Biochemist: The target is ribosomal silencing factor RsfS from Eubacteriales: MVDKKILDLATQIAGILEEKKAQDVRIFRVADRTVIADYFVIATGTSSTHVKALTDEVEFKLGEEGKYPTHSEGYDHAGWIVLDYDSILVHVFQKDSREFFKLEKLWADAEEIKSHMDAKKEGNGK

The starting antibody Fv, numbered sequentially along each chain, is: VH: QVQLKQSGPGLVAPSQSLSITCTVSGFSDNSYVVSWVRQPPGKGLEWLGVIWLGQITNYNSALKSRLTISKDNSKSQVFLKMNSLQSEDTARYYCASGSIDSQRFDYWGQGTSVTVSA VL: DVLMTQSPLSLPVSLGDQASISCRSSQSLLSSNGNNLLEWYLQKPGQSPKLLIYKASNRASGVPNRFSGSGSGTDFTLKISRVEAEDLGVYYCFQNYGVTDTFGGGTKLEIK

Predicted starting complex, target first:
Amino acid sequence: MVDKKILDLATQIAGILEEKKAQDVRIFRVADRTVIADYFVIATGTSSTHVKALTDEVEFKLGEEGKYPTHSEGYDHAGWIVLDYDSILVHVFQKDSREFFKLEKLWADAEEIKSHMDAKKEGNGK
Amino acid sequence: QVQLKQSGPGLVAPSQSLSITCTVSGFSDNSYVVSWVRQPPGKGLEWLGVIWLGQITNYNSALKSRLTISKDNSKSQVFLKMNSLQSEDTARYYCASGSIDSQRFDYWGQGTSVTVSA
Amino acid sequence: DVLMTQSPLSLPVSLGDQASISCRSSQSLLSSNGNNLLEWYLQKPGQSPKLLIYKASNRASGVPNRFSGSGSGTDFTLKISRVEAEDLGVYYCFQNYGVTDTFGGGTKLEIK
């Protein structure tokens, strides 16, 4: 029950990022691999300006629902921005940083949630 | 100027825990990466682990079960904890850092000499 | 894990000689954006390591141009065109391409 609410929120965040043209948006369930969060949402922006805009939009949309990050890091450099929503860490990278820090490789055995991709593929048919 | 200052005990009894603090100054924000490296006497450098943004850590696979790296952004401090020390853990322990976008170790602490003595 | 192999283990030189140190990795270190994720560090006796070269060929700030790095993929070389006394110490290659990071075993540059 609680895990479904957290997954729904992670999926909502991924949708916000995709609507703002983030690249390669992925969700990983990491609860059985680390204590720092239950899910990672990972996305790529095309520039430092786009990375900032993506995270600003996530904060704006979730803020309209009364949801705020407890912590954030990396905004000024914008090569990698982290928004900490307690059970969900949102990671927005520029491409070179995403490849360098290798979060997907580090958690390669973690379950990837692909249901947001299925909904995107079905809705994008026309 | 970026500076890394280390503190911690120099002598540790077997099977006890090591705790070393790396105090980071001179970066413009909290967007820095800290790695830990050790060097046993007369031997080479061994990478221990790293802490990135969001408290995300990665560890040397052989030592992972005994290591914890954590960060307190309010104090600009990074901590290395290692449990169950044995004599082969005698080494000089370093913290090393760079900004998130430099992708290298531009700055090194002075090192903390740790002796594990029965 | 990526294995890093340096040669030679010890390199005796005379001051003014050229020195060449080899590093080989068990996997390619060439990233998809064209960077070789290999670094060279010098540790002088009694000192912390110091970065010399990053991304295989870029000199770090303050490093003299007598130091040069080259290579790609799995084979890398550090050259010192004219060895000075301050260059003596142990040289380490380092990779941060793999999931975990690893150092080479070191090459000691010392006077004959």

Structural biologist: All structures and outcomes here are computed rather than measured, with each replacement judged by how a prediction model scores the interface.

Biochemist: What happens with heavy Asp29 to Ser and heavy Ile100 to Ala?

Structural biologist: Computed binding goes down sharply, so the start remains the reference. Heavy Asp29 lay near the like-charged target Asp76, while Ile100, in CDR-H3, rested against target His77, Trp80 and Phe101. The candidate cannot be placed reliably. Alanine may be too small for that aromatic patch, though either replacement could be responsible.

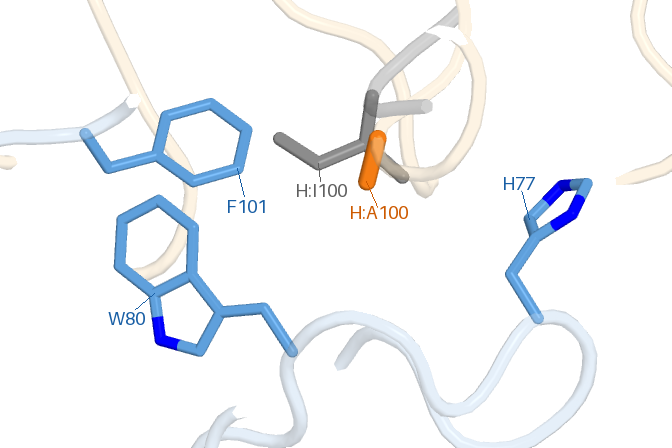
Heavy Ile100 to Ala, with the old side chain gray, the new orange, and target His77, Trp80 and Phe101 blue. These views use one predicted model apiece and draw its polar contacts as dashes; the description keeps to bonds found in a majority of the models.

Biochemist: And light Asn33 to Glu, in CDR-L1?

Structural biologist: It ranks worse. A hydrogen bond to target Asp96 gives way to a salt bridge with target Lys95 and packing against Glu99. Adding negative charge beside those acidic residues may cost more than the bridge returns.

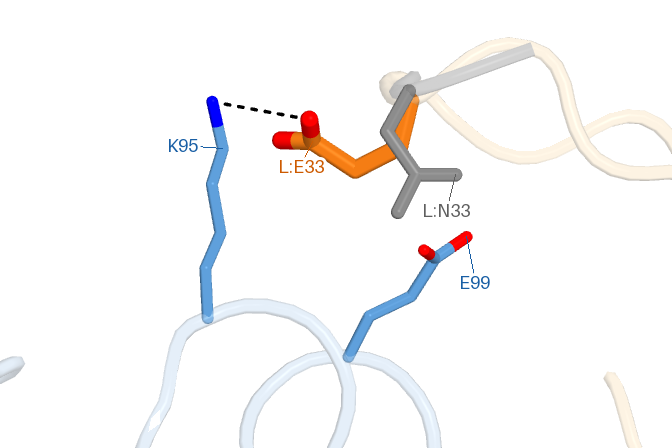
Light Asn33 to Glu near target Lys95 and Glu99, with the old binder superimposed on the new pose.

Biochemist: What about light Ser32 to Arg, next door?

Structural biologist: That is inferior by the score. Arginine reaches target Asp24 for a salt bridge but gives up serine's hydrogen bond to target Glu99, and light Asn33 switches from target Asp96 to Glu99. The rearranged network apparently suits this surface less well.

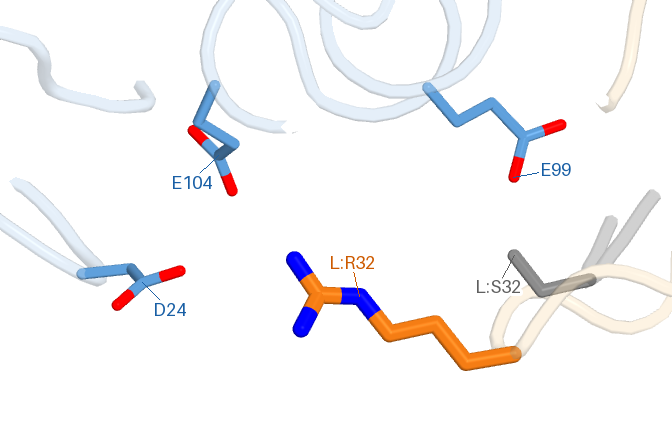
Light Ser32 to Arg with target Asp24, Glu99 and Glu104.

Biochemist: How do heavy Trp52 to Phe and heavy Gly54 to Ala fare in CDR-H2?

Structural biologist: This candidate is predicted to bind far better and becomes the reference. Phenylalanine keeps tryptophan's contacts with target Trp80 and Phe101 but leaves Leu103 and Leu106. Alanine retains the backbone hydrogen bond to target Glu73. A smaller ring may fit more easily, and alanine may steady the loop, but their contributions cannot be separated.

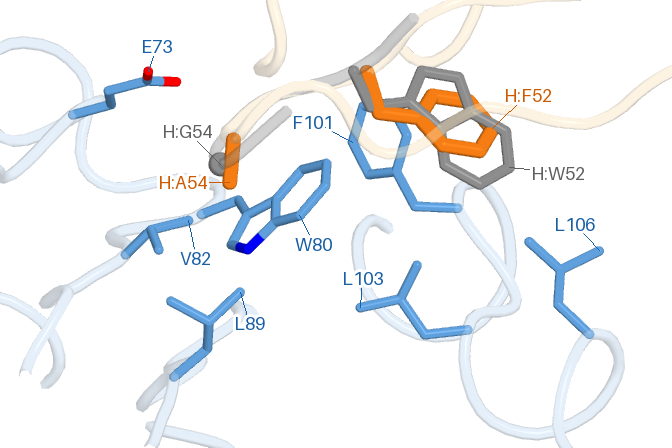
Heavy Trp52 to Phe and Gly54 to Ala among target Glu73, Trp80, Phe101, Leu103 and Leu106.

Biochemist: Take light Ser31 to Asp with light Val99 to Lys.

Structural biologist: Computed binding goes up, and both join the reference. Valine, in CDR-L3, only grazed the target, whereas lysine lies against target Leu106, presumably using its long hydrocarbon stem. Aspartate trades serine's hydrogen bond to target Glu99 for packing, despite their like charges, and light Ser32 takes over that bond. Either replacement might supply the gain.

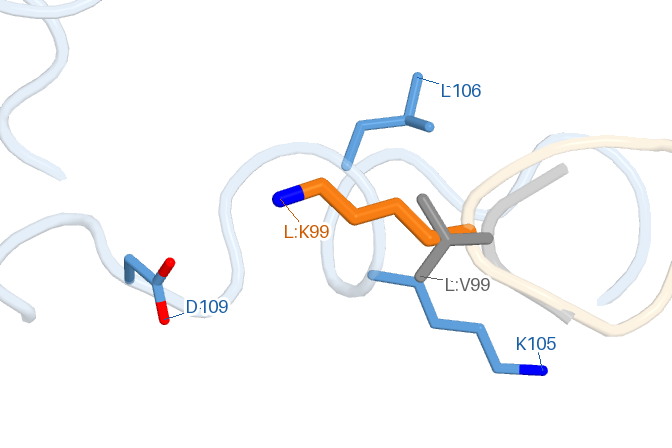
Light Val99 to Lys beside target Lys105, Leu106 and Asp109.

Biochemist: What of heavy Asp101 to Glu with light Asn96 to Tyr?

Structural biologist: They are predicted to be very damaging. Glutamate still touches target His77 but loses aspartate's hydrogen bond to it. Tyrosine keeps the packing against target Phe100 and the backbone bond to Lys102, yet loses asparagine's side-chain bonds to both. The shorter residues probably position their polar groups better.

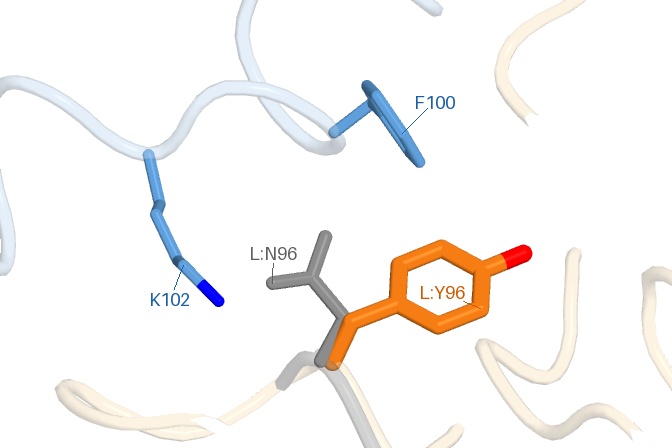
Light Asn96 to Tyr with target Phe100 and Lys102.

Biochemist: And heavy Leu53 to Asp with heavy Ile100 to Asp?

Structural biologist: The candidate ranks far worse, with no dependable bound arrangement. Leucine covered target Glu73, Trp80 and Val82, and isoleucine met Trp80 and its aromatic neighbours. Burying carboxylates in these largely nonpolar places, one beside a glutamate, is probably costly.

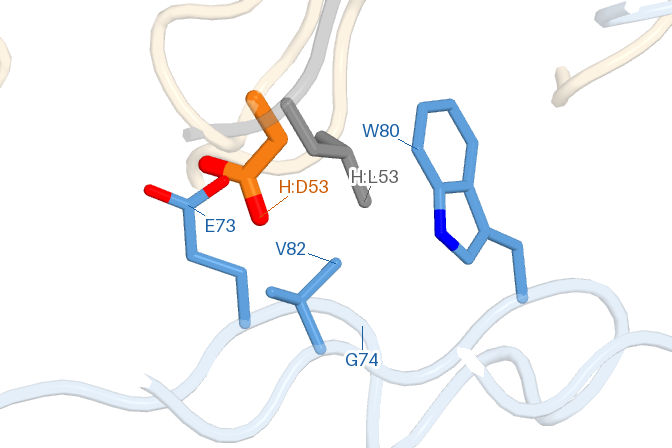
Heavy Leu53 to Asp, overlaid on the earlier pose, near target Glu73, Trp80 and Val82.

Biochemist: What does heavy Ala54 to Leu do?

Structural biologist: It is predicted to bind worse. Leucine keeps the backbone bond and adds packing against target His71, Glu73, Val82 and Leu89, but heavy Ile56 loses target Phe40 and Leu103. The extra bulk may lever the loop away from more valuable contacts.

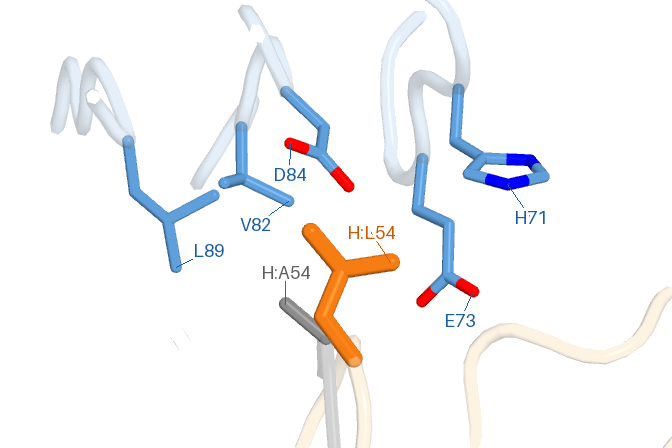
Heavy Ala54 to Leu among target His71, Glu73, Val82 and Leu89.

Biochemist: And heavy Phe52 to Leu?

Structural biologist: It is superior by the score, making this the reference. Leucine contacts target Trp80 and Phe101 just as phenylalanine did, and light Asn35 gains a hydrogen bond to target Asp96. A ring seems unnecessary here, and a smaller hydrophobic side chain may let the partners settle together better.

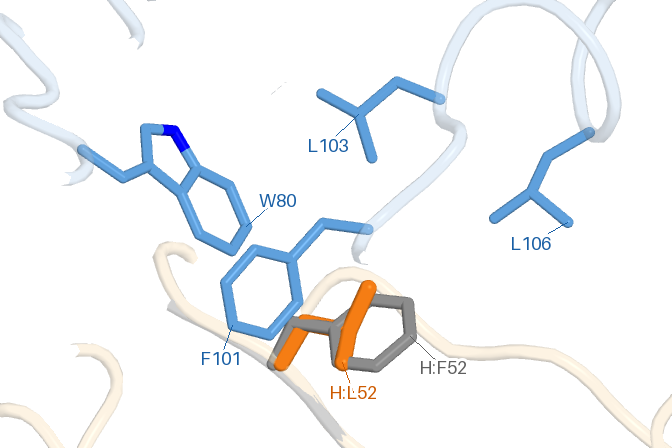
Heavy Phe52 to Leu with target Trp80, Phe101, Leu103 and Leu106.

Biochemist: How about heavy Ile100 to Thr with light Asp31 to His?

Structural biologist: They rank about level with the reference, which stays. Threonine keeps target Trp80 and Phe101, exchanges His77 for Gly79, and bonds through its backbone to Ser97. Histidine lies against target Glu99 without aspartate's repulsion. Heavy Asp29 and Ser31 lose contact with target His77, however, so gains and losses may cancel.

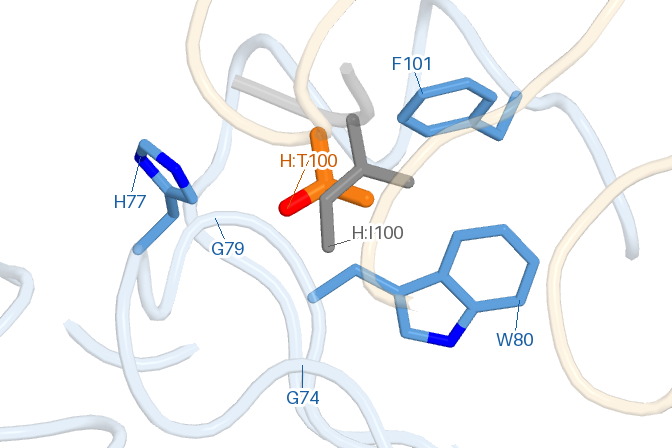
Heavy Ile100 to Thr near target His77, Gly79, Trp80 and Phe101.

Biochemist: What comes of heavy Gln55 to Glu and light Gly98 to Pro?

Structural biologist: Computed binding goes down. Heavy position 55 only brushes target Ile36 either way. Proline touches target Lys105, but glycine's backbone bond to target Lys102 disappears, as does light Tyr97's to target Lys105. Proline's rigidity and missing amide hydrogen are plausible causes, though it is not tested alone.

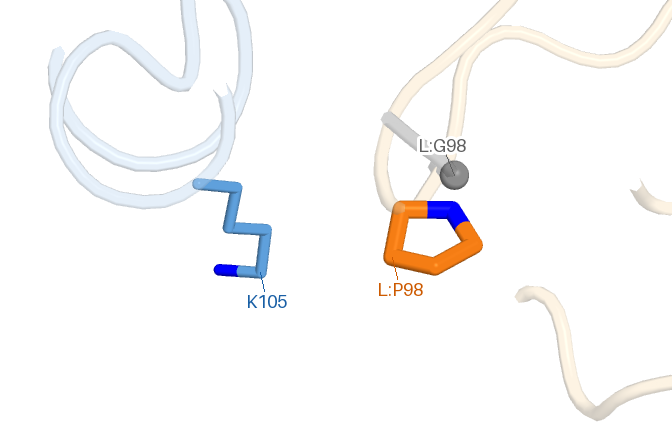
Light Gly98 to Pro beside target Lys105.

Biochemist: And heavy Val33 to Tyr with light Asn33 to His?

Structural biologist: The pair is predicted to be tolerated, scoring about the same, and is not kept. Tyrosine meets target Phe101 as valine did. Histidine lies along target Lys95, Asp96 and Glu99, hydrogen bonding to the last instead of the first two, apparently an even trade.

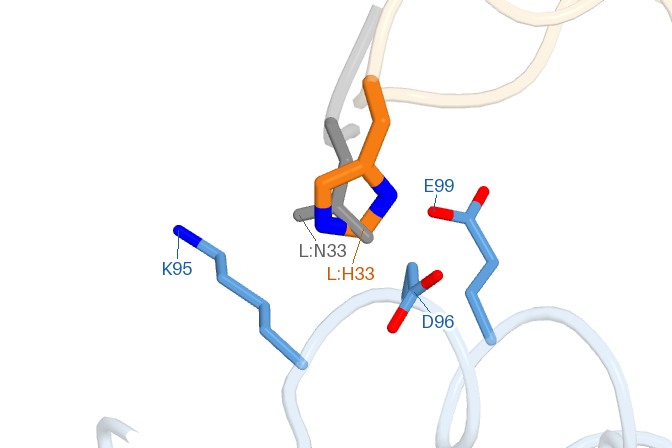
Light Asn33 to His with target Lys95, Asp96 and Glu99.

Biochemist: What about heavy Asn58 to Tyr and light Ser32 to Leu?

Structural biologist: That candidate is far inferior by the score, and its placement is uncertain. Asparagine sat against target Leu106, where tyrosine may be too large, and leucine cannot reproduce serine's hydrogen bond to target Glu99. Both explanations are tentative.

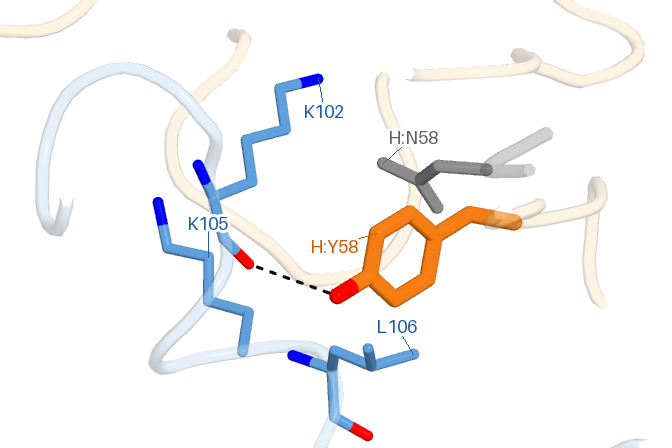
Heavy Asn58 to Tyr near target Lys102, Lys105 and Leu106.

Biochemist: How does light Asn96 to Glu compare?

Structural biologist: Computed binding is essentially unchanged, so the reference stands. Like tyrosine, glutamate keeps the packing against target Phe100 and the backbone bond to Lys102 while losing both side-chain bonds. Their loss alone therefore seems insufficient to explain the earlier drop, leaving tyrosine's bulk or the accompanying heavy replacement as suspects.

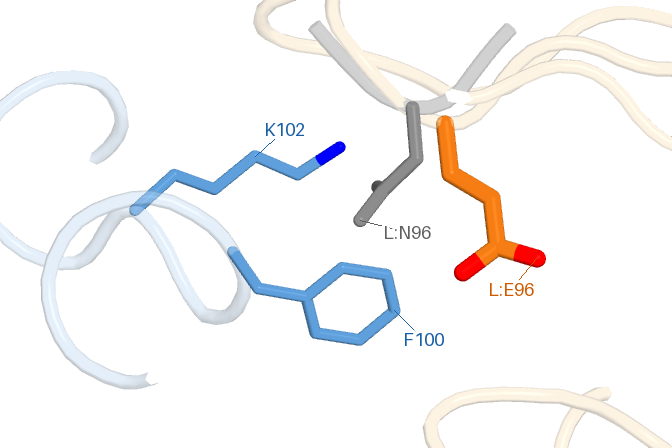
Light Asn96 to Glu with target Phe100 and Lys102.

Biochemist: And heavy Ile56 to Tyr?

Structural biologist: It is predicted to bind much worse. Tyrosine keeps isoleucine's contacts with target Phe40, Leu103 and Trp107, adding Ile36, Trp80 and a hydrogen bond to His91. Yet heavy Asp29 and Asp101 both lose their bonds to target His77. Fitting the ring into this pocket may displace the other loops.

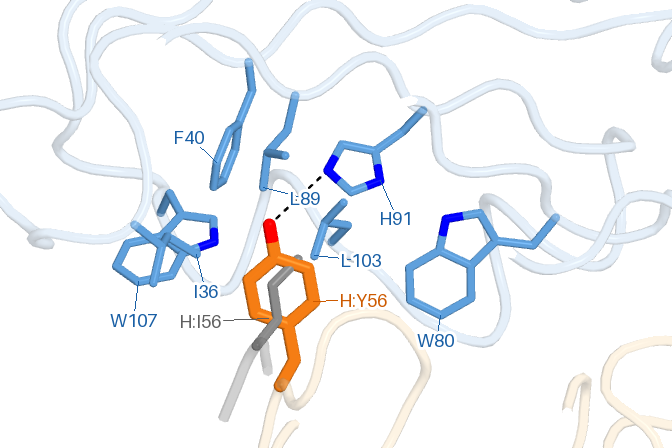
Heavy Ile56 to Tyr among target Ile36, Phe40, Trp80, His91, Leu103 and Trp107.

Biochemist: Which design is best overall?

Structural biologist: The one carrying heavy Trp52 to Leu and Gly54 to Ala, with light Ser31 to Asp and Val99 to Lys. It ranks far better than the start and has a confidently predicted interface: VH: QVQLKQSGPGLVAPSQSLSITCTVSGFSDNSYVVSWVRQPPGKGLEWLGVILLAQITNYNSALKSRLTISKDNSKSQVFLKMNSLQSEDTARYYCASGSIDSQRFDYWGQGTSVTVSA VL: DVLMTQSPLSLPVSLGDQASISCRSSQSLLDSNGNNLLEWYLQKPGQSPKLLIYKASNRASGVPNRFSGSGSGTDFTLKISRVEAEDLGVYYCFQNYGKTDTFGGGTKLEIK

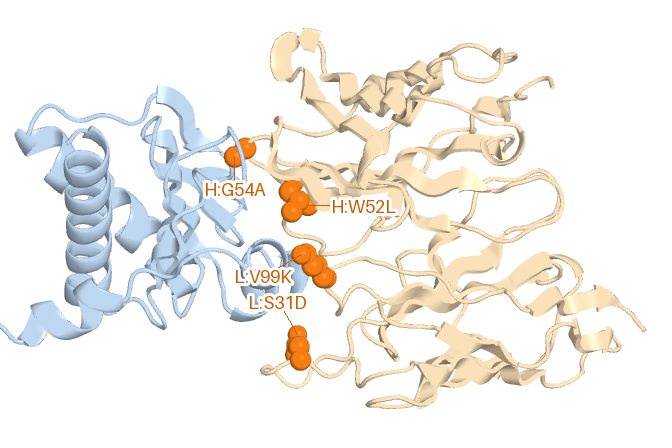
The final complex, with the target pale blue, the binder pale orange and side chains differing from the start as orange spheres.

Biochemist: So what does this target want from a binder?

Structural biologist: The predictions favor medium-sized hydrophobic side chains: heavy Leu52, Leu53 and Ile100 around target Trp80, and heavy Ile56 against target Phe40, Leu103 and Trp107. Heavy position 54 does best small, with its backbone bonded to target Glu73.

Around that core, they favor heavy Asp29 and Asp101 bonding to target His77, light Ser32 and Asn33 as short polar partners for target Glu99 and Asp96, and light Lys99 reaching target Leu106. Light position 96 accepts asparagine or glutamate.

They argue against extra bulk at heavy 54 or 56, arginine at light 32 and glutamate at light 33, even though each makes new contacts. Less certainly, since these come from paired replacements, they disfavor aspartate in the hydrophobic core, alanine at heavy 100, tyrosine at heavy 58 or light 96, and proline at light 98.